# Side-chain replacements in a nanobody against ATP synthase subunit delta

The starting design was a 122-residue nanobody modelled against a helical surface of ATP synthase subunit delta from the Patescibacteria group, possibly a single domain of that protein.

Target sequence: MKITPTQYAETLYELTAEKSKHEIDGVIANFLKILVKSRKMKLAPEVIEKFSEIYNKKNGIAEAEVISREALSNELRNKVSSYVSNKYQAKEVVISNKVDESIKGGIIVKVEDEVMDGSVAKQLTELKNALIK

Starting nanobody: QVQLQESGGGLVQAGGSLRLSCAASGTISRILAMGWYRQAPGKERELVAGIVGPDDPEYADSVKGRFTISRDNAKNTVYLQMNSLKPEDTAVYYCAVYSLSLGGIISLKQYWGQGTQVTVSS

The predicted pose of the binder on its target:
Amino acid sequence: MKITPTQYAETLYELTAEKSKHEIDGVIANFLKILVKSRKMKLAPEVIEKFSEIYNKKNGIAEAEVISREALSNELRNKVSSYVSNKYQAKEVVISNKVDESIKGGIIVKVEDEVMDGSVAKQLTELKNALIK
Amino acid sequence: QVQLQESGGGLVQAGGSLRLSCAASGTISRILAMGWYRQAPGKERELVAGIVGPDDPEYADSVKGRFTISRDNAKNTVYLQMNSLKPEDTAVYYCAVYSLSLGGIISLKQYWGQGTQVTVSS
């Protein structure tokens, strides 16, 4: 039987629909026990990643990965959150900030494999500069 | 966030015993599973023993009856007692920890130790 990571993730979503966080913990724990017993534990990170994507889409949660030369201020986090929320019609935005001093632009915002460089970074950079002055 | 410190490896004669330990430290949220993997030269890394939740161990067939995995939740430490060692057990042994986060984005983070060499001479 050859079950793909996506098929595992879809099954996990069905089992977790309308469950509390405590109940979801238990479902995932039981799933990992199955993977360990079947010698497929190396699949677990990929399955949970795909499960998270499905879960987020169904619950209106957008993840924004932000790469910046320095840690984001609270003000800039709020601007990015508002931008992503409006563009993706998200109920909640979760920001993951990675600092990379080697990038050329001010910030890079990545959501669902879309990369927003230049226009978003330019707008946010202009606001940041106005606040510093 | 999580740092893993392995210890207990070394050189041992066939038939001997070793006890590996792996202590997890740092920002520790929900550790859902812990385990030991090994990798011999030229081979793929393989699961040796794993423990999910409080007390549900699983073993590779090649080590059943010889190795025992246990965890000490108060110390966030996993142990591998290795008895009746064979030259075929020679490998770098890696500790792995799987940490589940349910706040914000649901994620399962996998952390690896640096590895500890186990060498079993004939």
């Amino acid at each position: 039987m050859k079950i793909t990571p996506t098929q595992y993730a879809e099954t996990l979503y069905e089992l977790t629909a309308e469950k509390s966080k405590h109940e979801i913990d238990g479902v995932i724990a039981n799933f990992l026990k199955i993977l360990v017993k079947s010698r497929k534990m190396k699949l677990a990170p990929e399955v949970i990643e795909k499960f998270s994507e499905i879960y987020n889409k169904k619950n209106g949660i957008a993840e924004a990965e932000v790469i910046s030369r320095e840690a984001l201020s609270n003000e800039l986090r709020n601007k990015v959150s508002s931008y992503v929320s409006n563009k993706y019609q998200a109920k909640e935005v979760v920001i993951s900030n990675k600092v990379d001093e080697s990038i050329k632009g001010g910030i890079i915002v990545k959501v669902e494999d879309e990369v927003m460089d230049g226009s978003v970074a330019k707008q946010l950079t202009e606001l940041k500069n106005a606040l510093i002055k | 966030q999580v740092q893993l410190q392995e210890s207990g490896g070394g050189l041992v004669q066939a038939g001997g015993s070793l006890r590996l330990s792996c202590a997890a430290s740092g920002t520790i949220s929900r550790i859902l599973a812990m385990g030991w993997y090994r990798q011999a030269p030229g081979k793929e890394r393989e699961l040796v023993a794993g423990i999910v939740g409080p007390d549900d161990p699983e073993y590779a067939d090649s080590v059943k009856g010889r190795f025992t995995i246990s965890r000490d939740n108060a110390k966030n430490t996993v142990y591998l007692q290795m008895n009746s060692l064979k030259p075929e057990d020679t490998a770098v042994y890696y500790c792995a920890v799987y940490s589940l986060s349910l706040g914000g984005i649901i994620s399962l983070k996998q952390y690896w130790g640096q590895g500890t060499q186990v060498t079993v001479s004939s």

Residues are numbered sequentially along each chain, not by an antibody scheme. All structures and binding effects described here were predicted by computation, and none was measured.

In CDR1, Arg30 formed a salt bridge with target Asp25, and Leu32 lay against target Ile28, Ala29 and Leu32. In CDR2, Asp56 paired with target Lys33. CDR3 spread mostly hydrophobic side chains across the target, from Lys21 to Met41, Ile48, Tyr55 and Val94. Each step applied replacements to the parent, the best nanobody up to that point, and was compared with it.

## Step 1: L102I + G104A

Predicted affinity decreased. Nanobody Ile102 kept contact with target Lys21 and Asp25 and reached Ile24, while the backbone hydrogen bond to Lys21 passed to the neighboring Gly103. Ala104 only grazed the target. These contacts did not explain the decline.

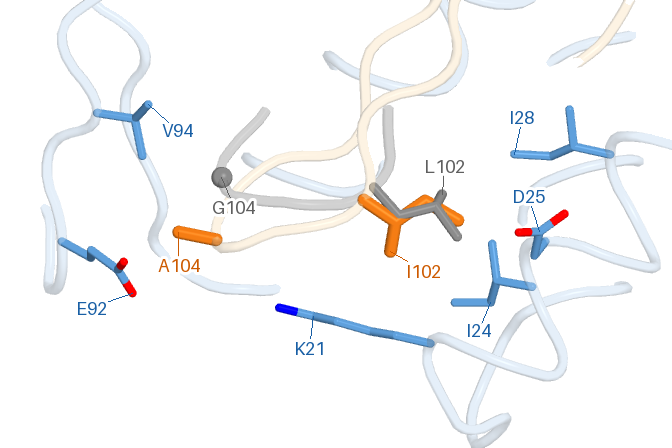
L102I + G104A near target Lys21, Ile24 and Asp25, with old side chains gray, new ones orange and target residues blue. Each close-up shows one of several predicted models, with close polar atoms joined by dashes; the description keeps to bonds found in a majority of the models.

## Step 2: R30D + E58L + L100I

The predicted effect was strongly negative, and no reliable binding arrangement was found. In the parent, Arg30 and Leu100 had met target Asp25, and Glu58 had touched target Val36 and Lys37. Putting an acid where arginine had paired with Asp25 was one plausible cause.

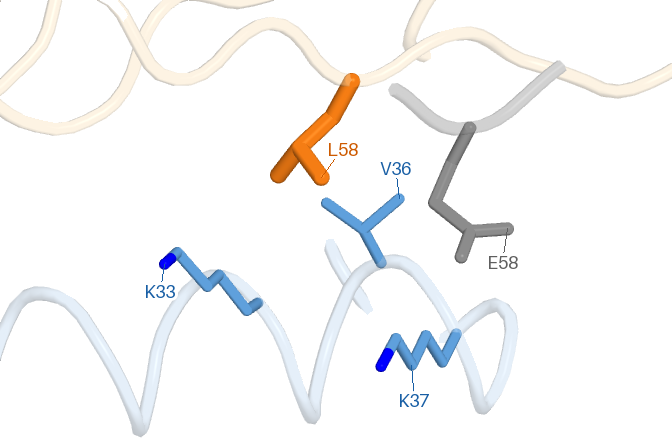
E58L with target Lys33, Val36 and Lys37.

## Step 3: Y98F + S107I

This pair came out ahead in the prediction and became the parent. Nanobody Tyr98 had lain against target Met41 alone, whereas Phe98 also reached Ala44, Pro45 and Ile48, a nonpolar patch suited to a ring without a hydroxyl. Ile107 made no consistent contact, though an indirect contribution remained possible.

The nanobody also shifted. Framework Tyr37 hydrogen-bonded to the backbone of target Met41 and touched Pro45, framework Leu47 met Met41, and Asp56 lost its salt bridge to target Lys33.

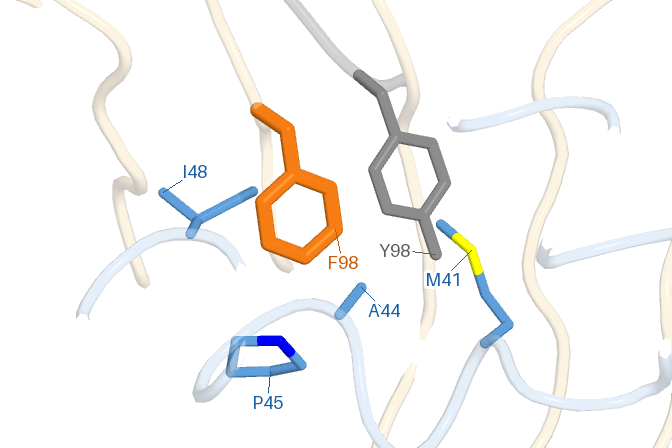
Y98F with target Met41, Ala44, Pro45 and Ile48.

## Step 4: R30Y + L100M + I105T

The combination was computed to be unfavorable. Nanobody Tyr30 lost the salt bridge to target Asp25. Ile105 had covered target Tyr55, Ile61 and Glu92, but the smaller, polar Thr105 retained only Ile61. Met100 preserved leucine's contacts, so the other losses seemed likelier causes.

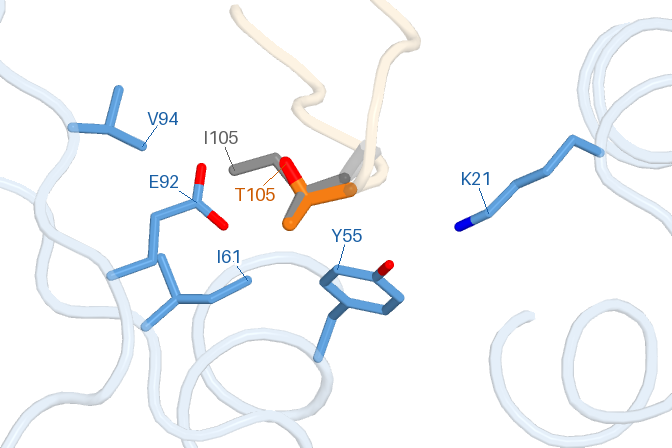
I105T with target Tyr55, Ile61, Glu92 and Val94.

## Step 5: F98Y + L108F + K109V

Predicted affinity decreased sharply, and the complex could not be modelled with confidence. The parent's Leu108 had fitted among target Ile28, Ile48 and Phe51, where a ring may have been too bulky. The step also restored the hydroxyl at nanobody position 98 and removed Lys109, the salt-bridge partner of target Glu63.

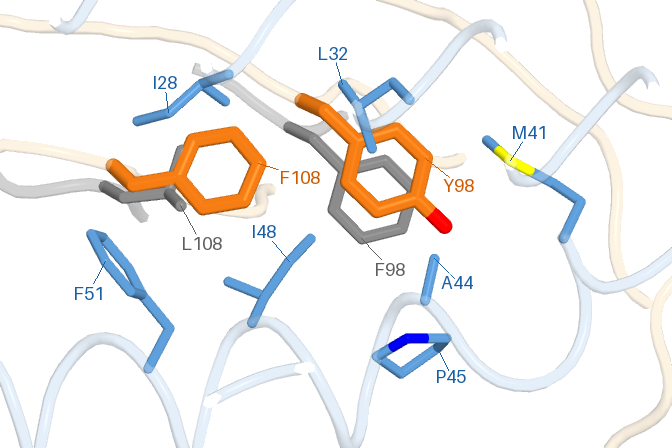
L108F and F98Y with target Ile28, Met41, Ile48 and Phe51.

## Step 6: L32I + G50R + I105L

This variant fell far behind in the prediction. Nanobody Ile32 lost target Ile28, and Arg50 added bulk but only brushed target Val36 and Met41. As the binder shifted, Leu105 moved to target Glu63 and Val94. Framework Tyr37 and Leu47 lost their hold on target Met41 and Pro45, which probably contributed.

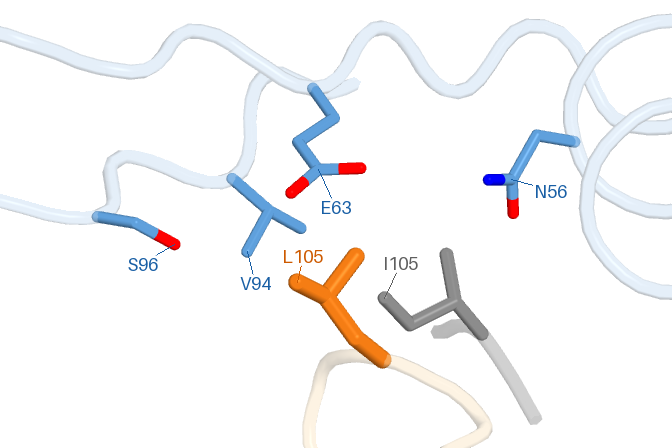
I105L near target Asn56, Glu63, Val94 and Ser96, with the old binder superimposed on the new pose.

## Step 7: I106Y + Q110M

These replacements were computed to be highly unfavorable. Nanobody Ile106 had nestled among target Thr16, Ile24, Phe51 and Tyr55, with a backbone hydrogen bond to Tyr55. Tyr106 touched only Lys21, suggesting that the ring did not fit the pocket. Met110 stayed on target Pro45 but lacked glutamine's hydrogen bond to its backbone.

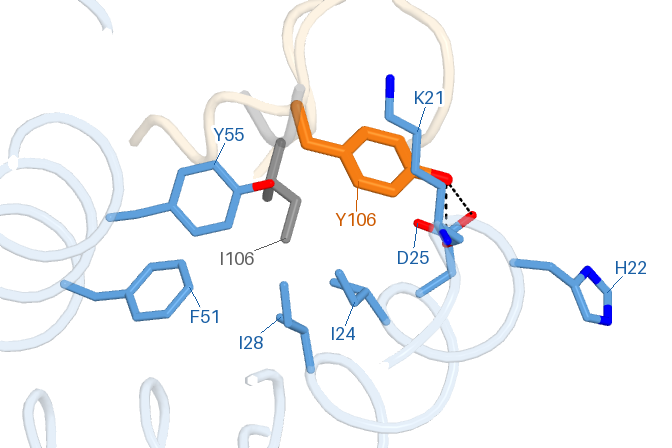
I106Y with target Lys21, Ile24, Phe51 and Tyr55.

## Step 8: R30E + K109T

A large decrease in predicted affinity followed, with no dependable model of the complex. Both replacements removed a nanobody cation from a salt bridge, Arg30 with target Asp25 and Lys109 with target Glu63. Glu30 may also have been repelled by Asp25.

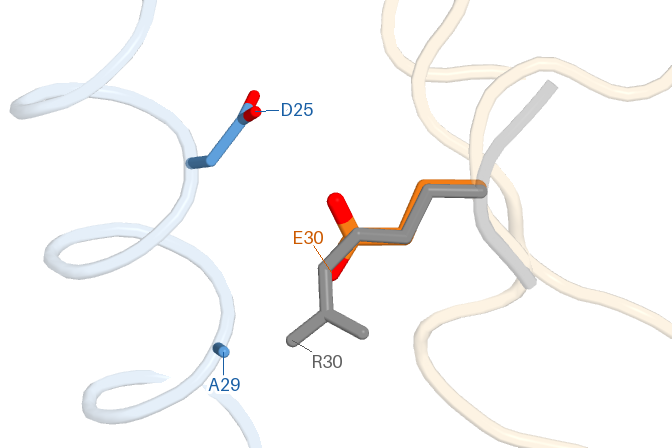
R30E with target Asp25 and Ala29.

## Step 9: L100W + I105M

The predicted effect was negative. Nanobody Trp100 added contact with target Ile24 and a hydrogen bond to Asp25, while Met105 kept isoleucine's partners. However, the nearby Leu102 lost target Ile24 and Asp25, so the large indole may have displaced its neighbor.

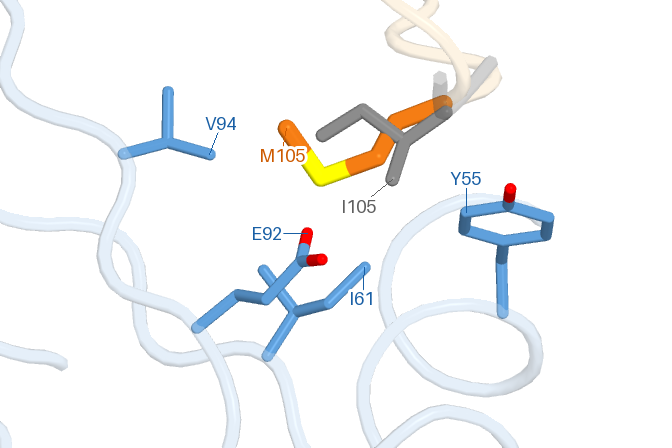
I105M with target Tyr55, Ile61, Glu92 and Val94.

## Step 10: D56T + I105V + Q110K

Predicted affinity was essentially unchanged, and the parent was kept. Nanobody Thr56 sat closer to target Lys33 and Val36 than aspartate had. Val105 held target Tyr55 and Ile61 but lost Glu92, and Lys110 traded the hydrogen bond to target Pro45 for a salt bridge with Glu49. Gains and losses may have cancelled.

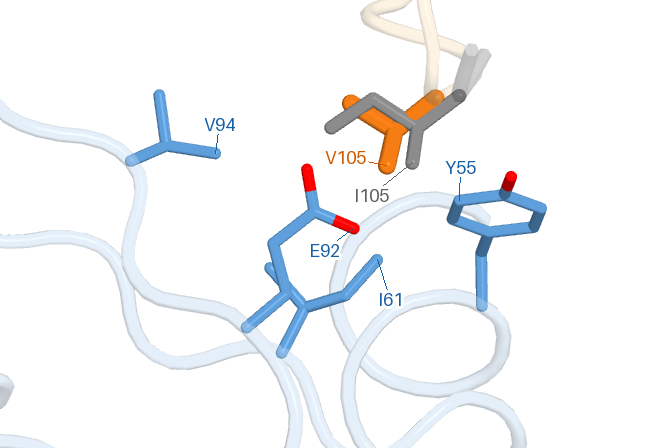
I105V with target Tyr55, Ile61, Glu92 and Val94.

## Step 11: F98Y + I105L + L108A

The design came out well behind in the prediction, and its placement on the target was uncertain. Alanine was probably too small to fill the space that nanobody Leu108 had occupied among target Ile28, Ile48 and Phe51. The other replacements had each appeared in strongly unfavorable steps too, so the causes could not be separated.

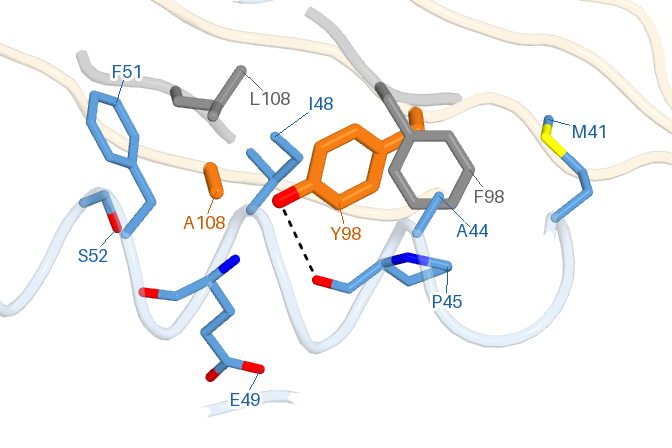
F98Y and L108A with target Met41, Pro45, Ile48 and Phe51.

## Step 12: L100V + L102S + Q110T

Predicted affinity increased, and this design became the parent. Nanobody Ser102 gave up leucine's contact with target Lys21 but kept Ile24 and hydrogen-bonded to Asp25, a natural partner for a hydroxyl. Val100 retained target Asp25 but lost Ile28, and Thr110 touched target Pro45 without glutamine's hydrogen bond. The new polar contact may have helped, but no replacement was tested alone.

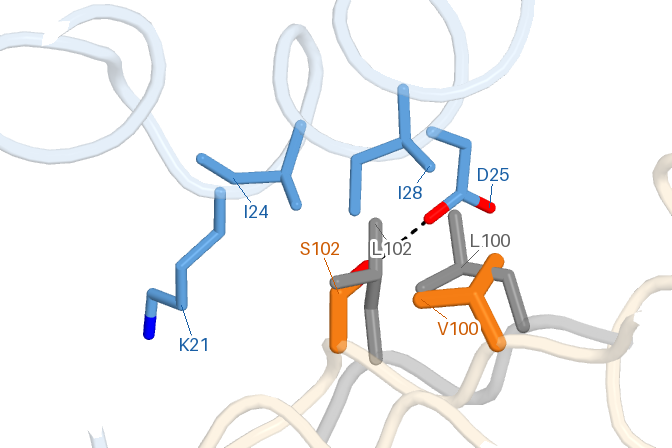
L102S and L100V with target Lys21, Ile24, Asp25 and Ile28.

## Step 13: F98H + V100L + S102L

The predicted effect was about neutral, and the parent stayed. Nanobody His98 kept target Ala44, Pro45 and Ile48 but lost Met41. Leu100 regained target Ile28, while Leu102 rested on Ile24 and Asp25 without serine's hydrogen bond. That bond therefore appeared dispensable in this combination.

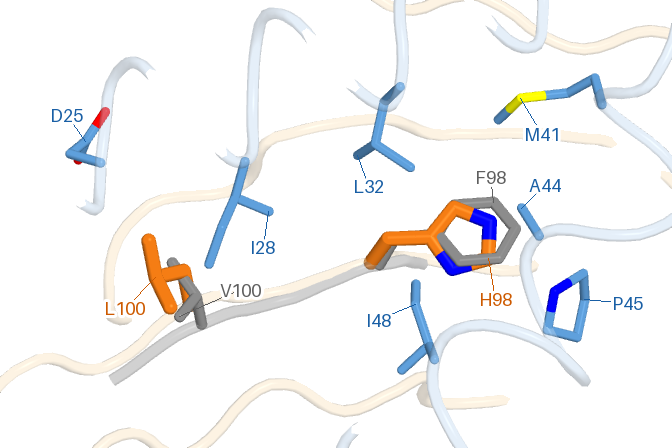
F98H and V100L with target Asp25, Ile28, Met41, Pro45 and Ile48.

## Step 14: A33Y + V100N

This pair was computed to be unfavorable. Nanobody Tyr33 reached target Met41, which alanine had not, and Asn100 exchanged packing against target Asp25 for a hydrogen bond. Meanwhile, nanobody Leu32 lost target Ala29 and Leu32, suggesting that the larger ring next to it had disturbed CDR1.

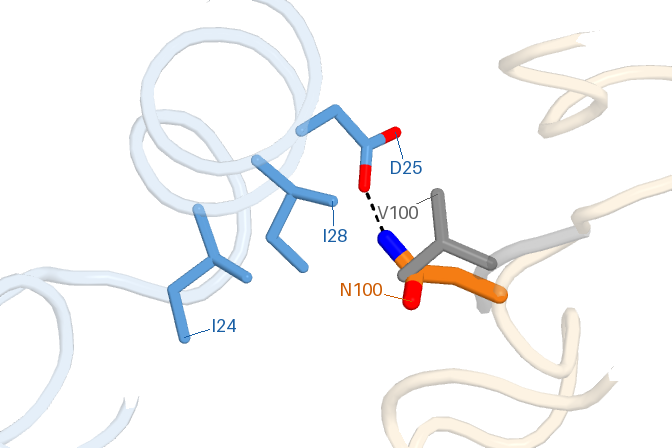
V100N with target Ile24, Asp25 and Ile28.

## Step 15: S102D + G103R + I105K

The variant came out behind in the prediction. Nanobody Asp102 lost serine's contacts with target Ile24 and Asp25, as might be expected when like charges meet. Arg103 scarcely reached target Glu92. Lys105 formed a salt bridge with that glutamate but lost Val94, and nanobody Leu32 and Val100 also gave up contacts.

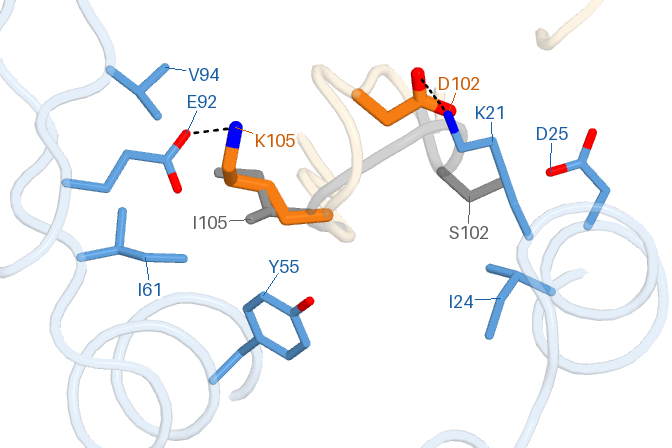
I105K and S102D with target Ile24, Asp25, Tyr55 and Glu92.

## Step 16: S102D + I106M + T110L

Predicted affinity decreased markedly. Nanobody Asp102 made no lasting contact, while Leu110 stayed on target Pro45. Met106 kept target Ile24 but lost Phe51 and Tyr55, including the backbone hydrogen bond. As with tyrosine, the pocket appeared to prefer isoleucine's compact, branched shape.

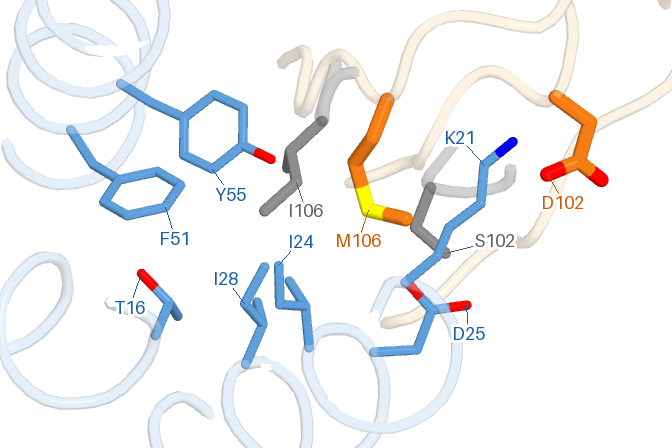
I106M and S102D with target Ile24, Asp25, Phe51 and Tyr55.

## Step 17: D56A + S102D

The predicted effect was negative. Nanobody position 56 only skimmed target Val36 before and after, whereas Asp102 lost the hydrogen bond to target Asp25. Nanobody Arg30 also lost its packing against Asp25, and Ile105 left target Tyr55. Repulsion between Asp102 and target Asp25 was the likelier explanation.

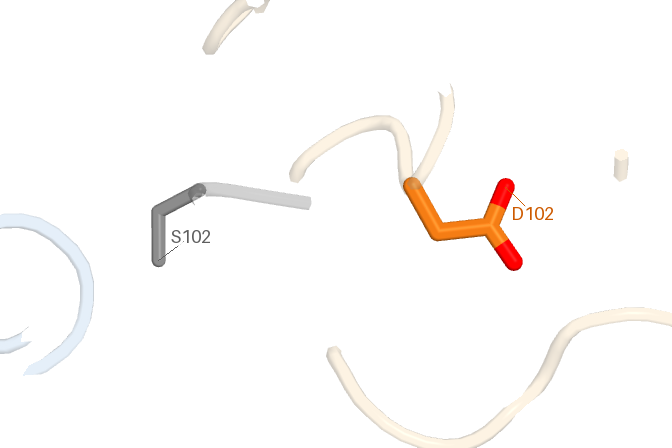
S102D with the old binder superimposed on the new pose and no target residue near enough to be drawn.

## Final design and the target's preferences

The best design came from step 12 and carried Y98F + L100V + L102S + S107I + Q110T. It came out far ahead of the start in the prediction, with a confidently modelled interface.

Final nanobody: QVQLQESGGGLVQAGGSLRLSCAASGTISRILAMGWYRQAPGKERELVAGIVGPDDPEYADSVKGRFTISRDNAKNTVYLQMNSLKPEDTAVYYCAVFSVSSGGIIILKTYWGQGTQVTVSS

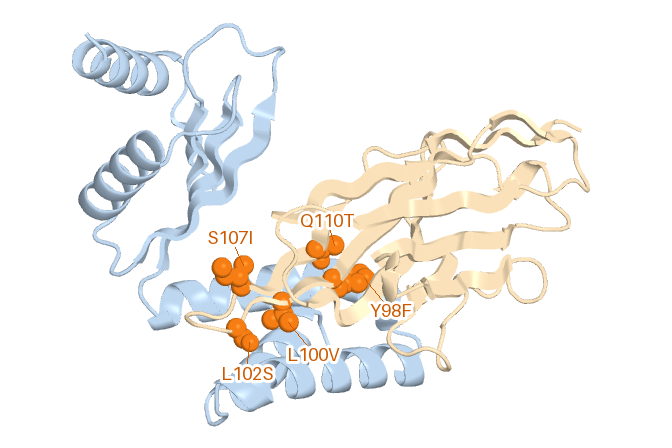
The final complex, with the target pale blue, the nanobody pale orange and side chains that differ from the start as orange spheres.

Because replacements were always combined, preferences at single positions remained inferences. The predictions favored a hydrophobic CDR3 core: Phe98 on target Met41, Ala44, Pro45 and Ile48, Ile106 among Ile24, Phe51 and Tyr55, and Leu108 among Ile28, Ile48 and Phe51. Isoleucine, or perhaps valine, suited position 105 over target Tyr55 and Ile61. Nanobody Leu32, Tyr37 and Leu47 extended the interface from target Ile28 to Pro45.

Around this core, the predictions favored complementary charges, with nanobody Arg30, Lys109 and Asp61 facing target Asp25, Glu63 and Arg39, respectively. Near target Asp25, uncharged residues served well: valine or leucine at nanobody position 100, and serine or leucine at 102. Positions 56 and 110 seemed more tolerant. The predictions argued against acids at 30 or 102, reshaping the side chains at 106 or 108, and adding bulk at 33, 50 or 100, where new contacts were accompanied by the loss of existing ones.